Researcher: A phenylalanine on a short helix, right beside a proline, marks this site on a core-binding (CB) domain-containing protein from the Microgenomates group. The binder is a nanobody, numbered sequentially rather than by an antibody scheme.

Target: MPDTQSDSVKKDFIKYLDSLGLSPRSHKNYRSDLGYFLSWTILRIRSFGAYVESLTEVVPFLNKDLGREFKNYMTENSVPSKTINRRLSTLRHLSKFLTQSHVVDKDFAGGIENISSNYNKRPGINPVFNDFRSFLESEKVSPNTIKNYLSDIRHFLAWLENDNKQTGNLTN

Starting binder: QLQLVESGGGLVQAGGSLRLSCTASGSSSIMGWFRQGPGKEREFVAVINLEVGSTYYVDSVKGRFTISRDNAKNTLYLQMNSLKSEDTAVYYCAALLGLVSGYDYWGKGTRVTVSS

Predicted complex (target, then binder):
Amino acid sequence: MPDTQSDSVKKDFIKYLDSLGLSPRSHKNYRSDLGYFLSWTILRIRSFGAYVESLTEVVPFLNKDLGREFKNYMTENSVPSKTINRRLSTLRHLSKFLTQSHVVDKDFAGGIENISSNYNKRPGINPVFNDFRSFLESEKVSPNTIKNYLSDIRHFLAWLENDNKQTGNLTN
Amino acid sequence: QLQLVESGGGLVQAGGSLRLSCTASGSSSIMGWFRQGPGKEREFVAVINLEVGSTYYVDSVKGRFTISRDNAKNTLYLQMNSLKSEDTAVYYCAALLGLVSGYDYWGKGTRVTVSS
Repeated sequence: MPDTQSDSVKKDFIKYLDSLGLSPRSHKNYRSDLGYFLSWTILRIRSFGAYVESLTEVVPFLNKDLGREFKNYMTENSVPSKTINRRLSTLRHLSKFLTQSHVVDKDFAGGIENISSNYNKRPGINPVFNDFRSFLESEKVSPNTIKNYLSDIRHFLAWLENDNKQTGNLTN
Repeated sequence: QLQLVESGGGLVQAGGSLRLSCTASGSSSIMGWFRQGPGKEREFVAVINLEVGSTYYVDSVKGRFTISRDNAKNTLYLQMNSLKSEDTAVYYCAALLGLVSGYDYWGKGTRVTVSS
């Protein structure tokens, strides 16, 4: 994992969280949520050749589309709604901090809504992934190949997350 | 569908400057420049995030290249200063829609040749 001690933006965000009067458990959860989000994001940014290592370097890639994709990723991996909503709350705190600190011009996460309690009934696959599956089926890709594509993507992303070994972030 | 057209490439002496332009038929919140040198893989150069107002550059161009946008003209720029022979490449403008979607829109490229 990239060394976060040289990351001035991350250090300042943690100080911001400290200023909120949070319990030690809440503070630990926000740090874990930040690590989860950063690991997920860094992998995606690196996939097109931008070898970022820190929150400071991630900032230029933050927008509402990325926030929506993060929410969709967790939904597709059956993360419990309470965990999703806690992680989205962390992202909203980060966006507010970055805006107030003039690191960014606009709040990129303020409009991201929580997942409803009905999510746990698994209302279905994220529409984008469902459309992707349907496209592969129309191209006559075998069911096993489709399953492997979707599984490999999910397992790879879960493997790269900072806290997947310690927190079980992808609980059933 | 977003269309991207690059321009401004050409022949320039080492140490010189050149400004590339990319005109887009629509908008994206994140836009960038990539390049592909002779016999090399396409590589990332620079990105600008129009929603958060920040930029990122590959180390080899930091301090020499500047990415910017003219929103009124819907035009992305790459100002390239202190050019070196290793900057010789076809430069591509790109719009990054989402990190998971697997879609990026690309222009056809503009050639930059830096002579010694």

Modeller: That is target Phe61, initially touched by binder Ile30, Val47 and Tyr56. Every structure and outcome here is computed, with none measured in an experiment.

Researcher: The first trial changes binder asparagine 49 to phenylalanine. Asn49 rests on target Pro60 and hydrogen-bonds to the backbone of Pro60 and Leu62. What happens?

Modeller: Predicted binding is far weaker, with no reliable pose. The ring cannot make those bonds and may crowd the backbone.

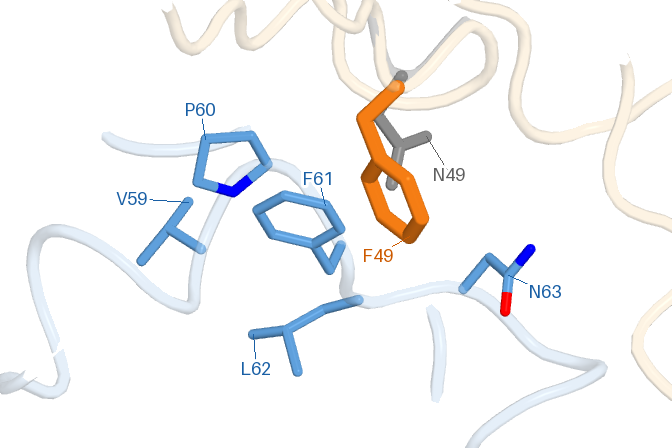
Asparagine 49 to phenylalanine near target Pro60 and Leu62, with the old side chain gray, the new orange and target residues blue. Here and below, any dashes link polar atoms that lie close in one sampled model; the text counts only contacts that most of the models share.

Researcher: What about glycine 98 to histidine with valine 100 to serine? Gly98 grazes target Glu69, while Val100 touches target Trp40 and Glu69 and bonds to the latter through its backbone.

Modeller: The pair comes out ahead in the prediction and becomes the current lead. His98 brushes target Asp65, and Ser100 has no lasting contact. The pose shifts, bringing binder Phe44 onto target Phe61 and taking binder Leu99 off target Arg44 and Phe48. That reseating may help, but neither mutation can be credited alone.

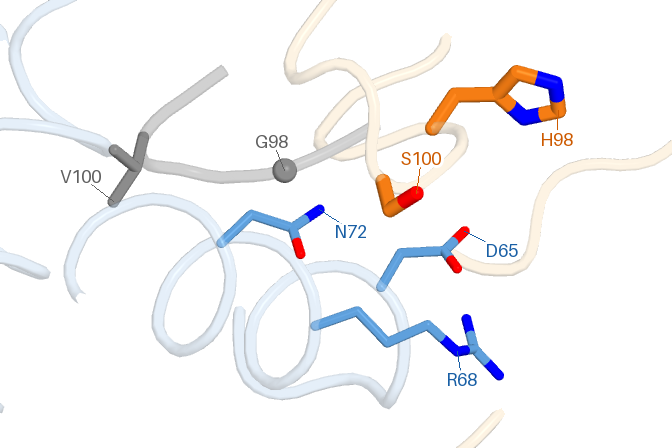
Glycine 98 to histidine and valine 100 to serine, with target Asp65 and Arg68.

Researcher: And histidine 98 to phenylalanine with tyrosine 103 to phenylalanine? His98 only skims target Asp65, and Tyr103 has no consistent partner.

Modeller: Predicted affinity increases, and both are carried forward. In another shifted pose, Phe98 lies against target Arg44, Asp65 and Leu66, and Phe103 meets target Phe48. The backbones of binder Leu97 and Phe98 bond to target Arg68. Together the rings probably bury more nonpolar surface.

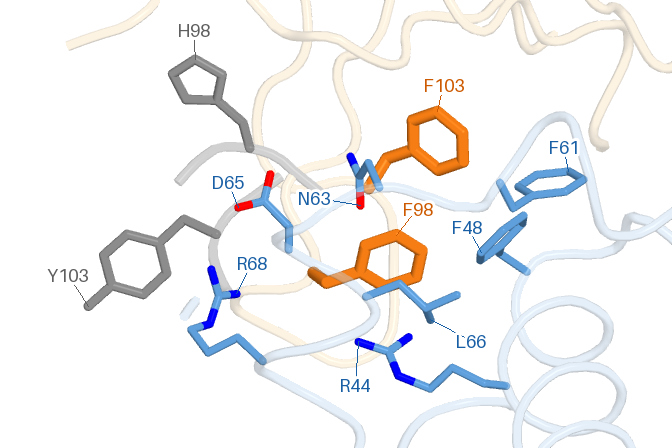
Histidine 98 and tyrosine 103 to phenylalanine, with target Arg44, Phe48 and Leu66.

Researcher: How about asparagine 49 to glutamine with phenylalanine 103 to leucine? Asn49 holds the target backbone at Pro60 and Leu62, and Phe103 touches target Phe48.

Modeller: This is far inferior by the score, and its placement is uncertain. The longer amide may overshoot its partners, or leucine may cover Phe48 poorly.

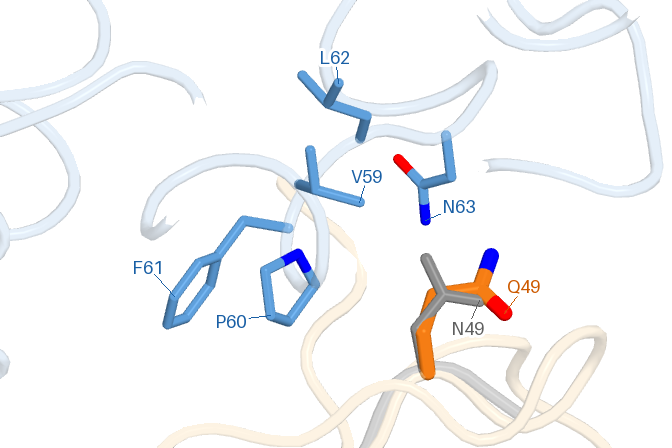
Asparagine 49 to glutamine, with target Pro60 and Leu62.

Researcher: Take serine 54 to tyrosine with serine 101 to aspartate. Ser54 sits on target Pro60, and the Ser101 backbone bonds to target Arg44 and Ser47.

Modeller: That is expected to be a much weaker binder than the current lead. No dependable pose emerges. Bulk beside Pro60 or the added charge could be responsible.

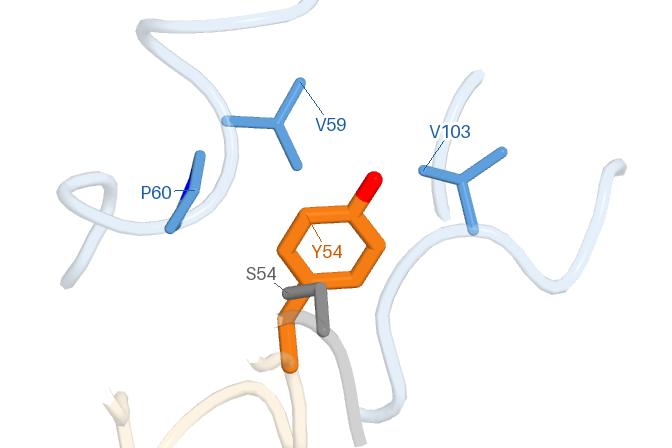
Serine 54 to tyrosine, with target Val59, Pro60 and Val103.

Researcher: What of isoleucine 30 to tyrosine with asparagine 49 to glycine? Ile30 contacts target Phe61 and Asn63, next to Asn49's partners, Pro60 and Leu62.

Modeller: It falls far behind in the prediction, without a settled pose. Glycine removes the bonding amide, and tyrosine may be too large, but their effects cannot be separated.

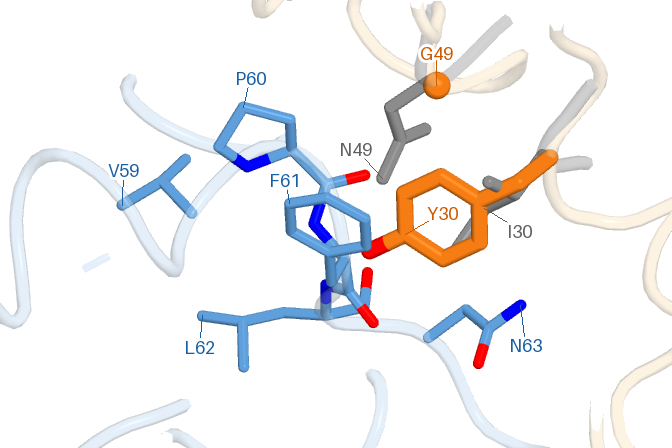
Isoleucine 30 to tyrosine and asparagine 49 to glycine, with target Pro60, Phe61 and Asn63.

Researcher: And asparagine 49 to aspartate alone, at those same bonds to target Pro60 and Leu62?

Modeller: Predicted affinity decreases sharply, and no convincing complex forms. Aspartate has nearly the same shape but cannot donate hydrogen bonds to backbone carbonyls. The position seems to need a donor with asparagine's reach, which also fits the phenylalanine, glutamine and glycine trials.

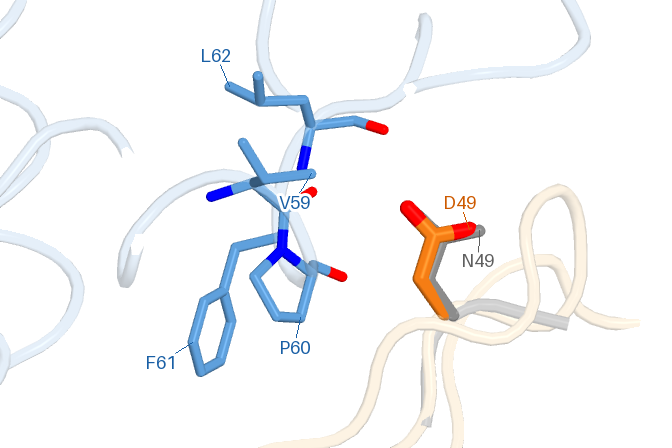
Asparagine 49 to aspartate, with target Pro60 and Leu62.

Researcher: Consider leucine 97 to glutamate with leucine 99 to methionine. The Leu97 backbone bonds to target Arg68, which Leu99 just brushes.

Modeller: Predicted binding is much weaker. Glu97 loses that bond and only grazes target Asp65, while Met99 rests on it. Binder Phe98 gains target Phe48 and Phe61, but binder Ser101 loses its bond to target Ser47. The lost bonds, or repulsion between Glu97 and Asp65, may outweigh the added packing.

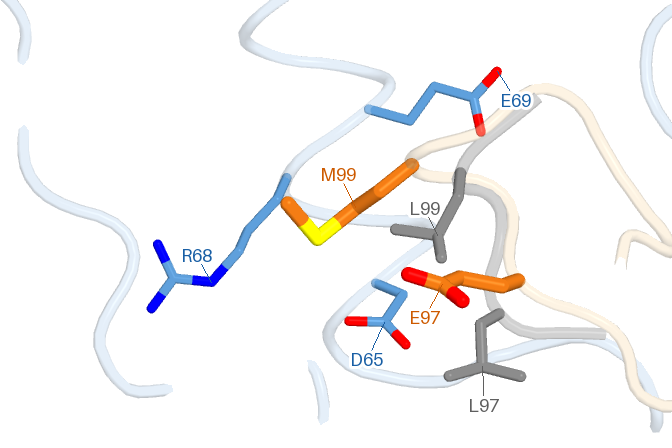
Leucine 97 to glutamate and leucine 99 to methionine, with target Asp65 and Arg68.

Researcher: What does tyrosine 56 to glutamate do? Tyr56 covers target Ala50, Val52, Glu57 and Phe61, and bonds to the backbone of target Tyr51.

Modeller: The design comes out far behind in the prediction and cannot be placed reliably. Glutamate likely gives up the ring's broad packing while bringing negative charge near Glu57.

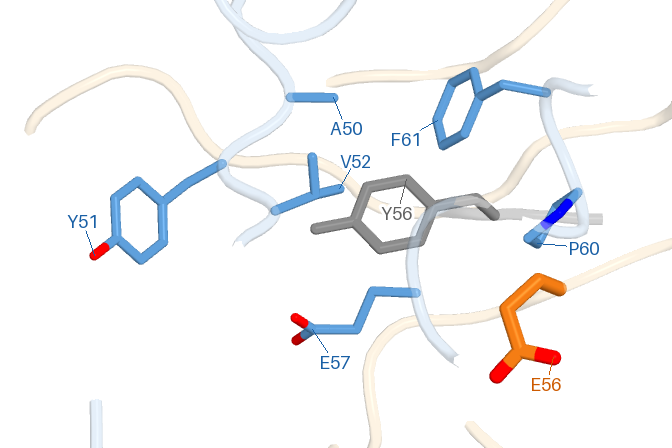
Tyrosine 56 to glutamate, with target Tyr51, Glu57 and Phe61.

Researcher: And serine 101 to lysine, where the binder backbone bonds to target Arg44 and Ser47?

Modeller: Predicted binding is about unchanged, so serine stays. Lys101 keeps only the Arg44 bond. A contact made through the backbone can plausibly survive a different side chain.

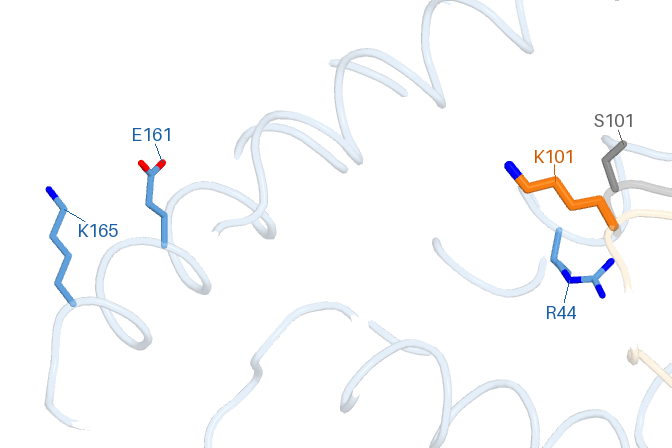
Serine 101 to lysine, with target Arg44, Glu161 and Lys165.

Researcher: What about serine 101 to proline, starting from those same bonds?

Modeller: Predicted affinity decreases greatly. Pro101 scarcely reaches target Arg44, both bonds disappear, and binder Leu97 loses its bond to target Arg68. Unlike serine or lysine, proline lacks a backbone NH and restricts the chain, which probably distorts the loop.

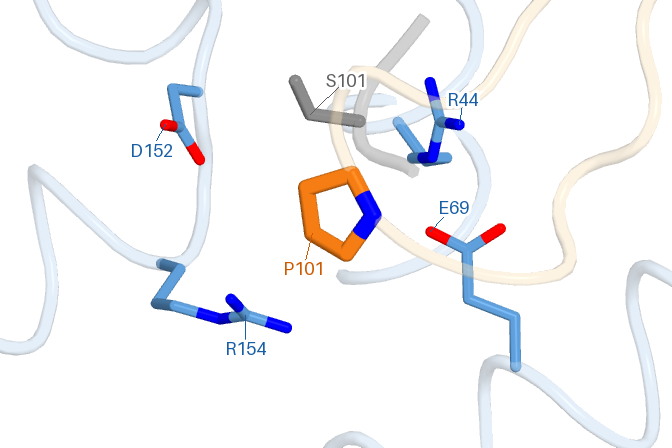
Serine 101 to proline, with target Arg44 and Glu69.

Researcher: How does valine 52 to histidine fare? Binder Val52 touches target Val103 and Val104.

Modeller: It is superior by the score and joins the current lead. His52 lies against target Val59, Val104 and Asp105. Its larger, polar ring may suit a spot where nonpolar side chains meet an acidic one.

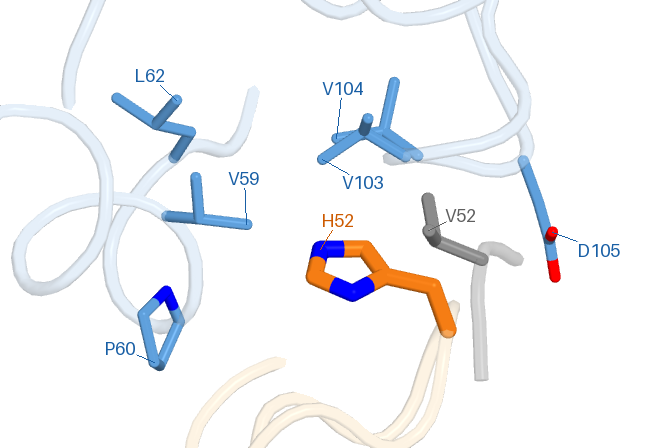
Valine 52 to histidine, with target Val59, Val104 and Asp105.

Researcher: And valine 47 to tyrosine? Val47 sits against target Phe61.

Modeller: Predicted binding is far weaker, with no trustworthy pose. There is probably too little room for a large ring against Phe61.

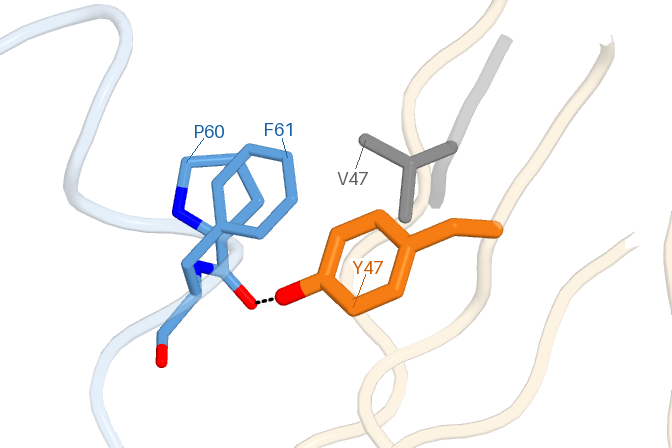
Valine 47 to tyrosine, with target Pro60 and Phe61.

Researcher: What about valine 47 to tryptophan with histidine 52 to alanine? Val47 meets target Phe61, and His52 meets target Val59, Val104 and Asp105.

Modeller: The pair is far inferior by the score and finds no clear seat. Crowding at 47 would match the tyrosine result, though losing the histidine ring may contribute.

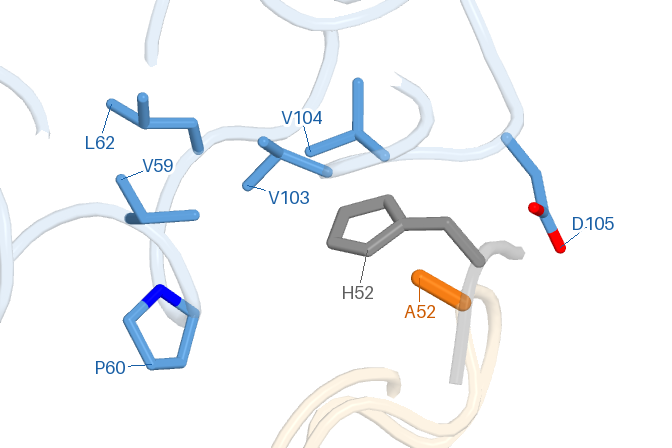
Histidine 52 to alanine, with target Val59, Val104 and Asp105.

Researcher: Take serine 100 to tyrosine. In the current lead, the Ser100 backbone bonds to target Arg44.

Modeller: It comes out roughly level in the prediction and is not kept. Tyr100 makes backbone bonds to target Arg44 and Glu69, while binder Phe98 loses contact with Arg44. Gain and loss may cancel.

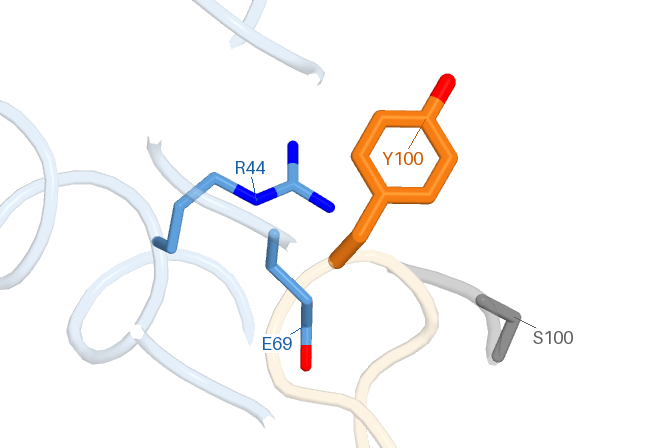
Serine 100 to tyrosine, with target Arg44 and Glu69.

Researcher: And leucine 96 to arginine with phenylalanine 98 to leucine? Leu96 touches target Phe48 and Phe61, and Phe98 touches target Arg44, Asp65, Leu66 and Glu69.

Modeller: This is expected to be a far weaker binder, and its pose is unresolved. Burying a charge between aromatic rings could be costly, as could shrinking residue 98.

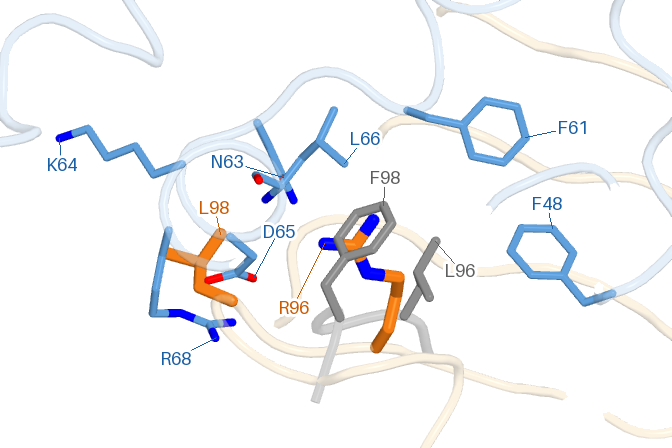
Leucine 96 to arginine and phenylalanine 98 to leucine, with target Phe48, Phe61 and Leu66.

Researcher: Which design is best overall?

Modeller: The one carrying valine 52 to histidine, glycine 98 to phenylalanine, valine 100 to serine and tyrosine 103 to phenylalanine. Its predicted binding is far stronger than the starting design's, and its interface is modelled with confidence.

Final binder: QLQLVESGGGLVQAGGSLRLSCTASGSSSIMGWFRQGPGKEREFVAVINLEHGSTYYVDSVKGRFTISRDNAKNTLYLQMNSLKSEDTAVYYCAALLFLSSGFDYWGKGTRVTVSS

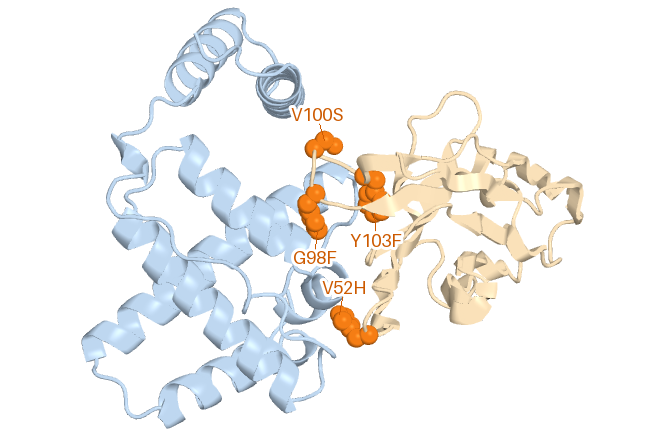
The final complex, with the target pale blue, the binder pale orange and side chains that differ from the start as orange spheres.

Researcher: So what does this target want from a binder?

Modeller: The predictions favor nonpolar cover for target Phe48 and Phe61, supplied by binder Ile30, Phe34, Leu96, Phe103 and a compact Val47. They favor asparagine at binder 49 to bond with the target backbone, histidine at 52 beside target Val104 and Asp105, and tyrosine at 56 against target Ala50 and Glu57. Binder Phe98 adds packing around target Leu66, though its benefit is seen only together with Phe103.

Binder positions 100 and 101 bond through the backbone and tolerate some larger side chains. The predictions argue against replacing Asn49, large rings at 47, glutamate at 56 and proline at 101. Charges at 96 or 97 and bulk at 30 or 54 also look risky, but that evidence comes only from paired mutations.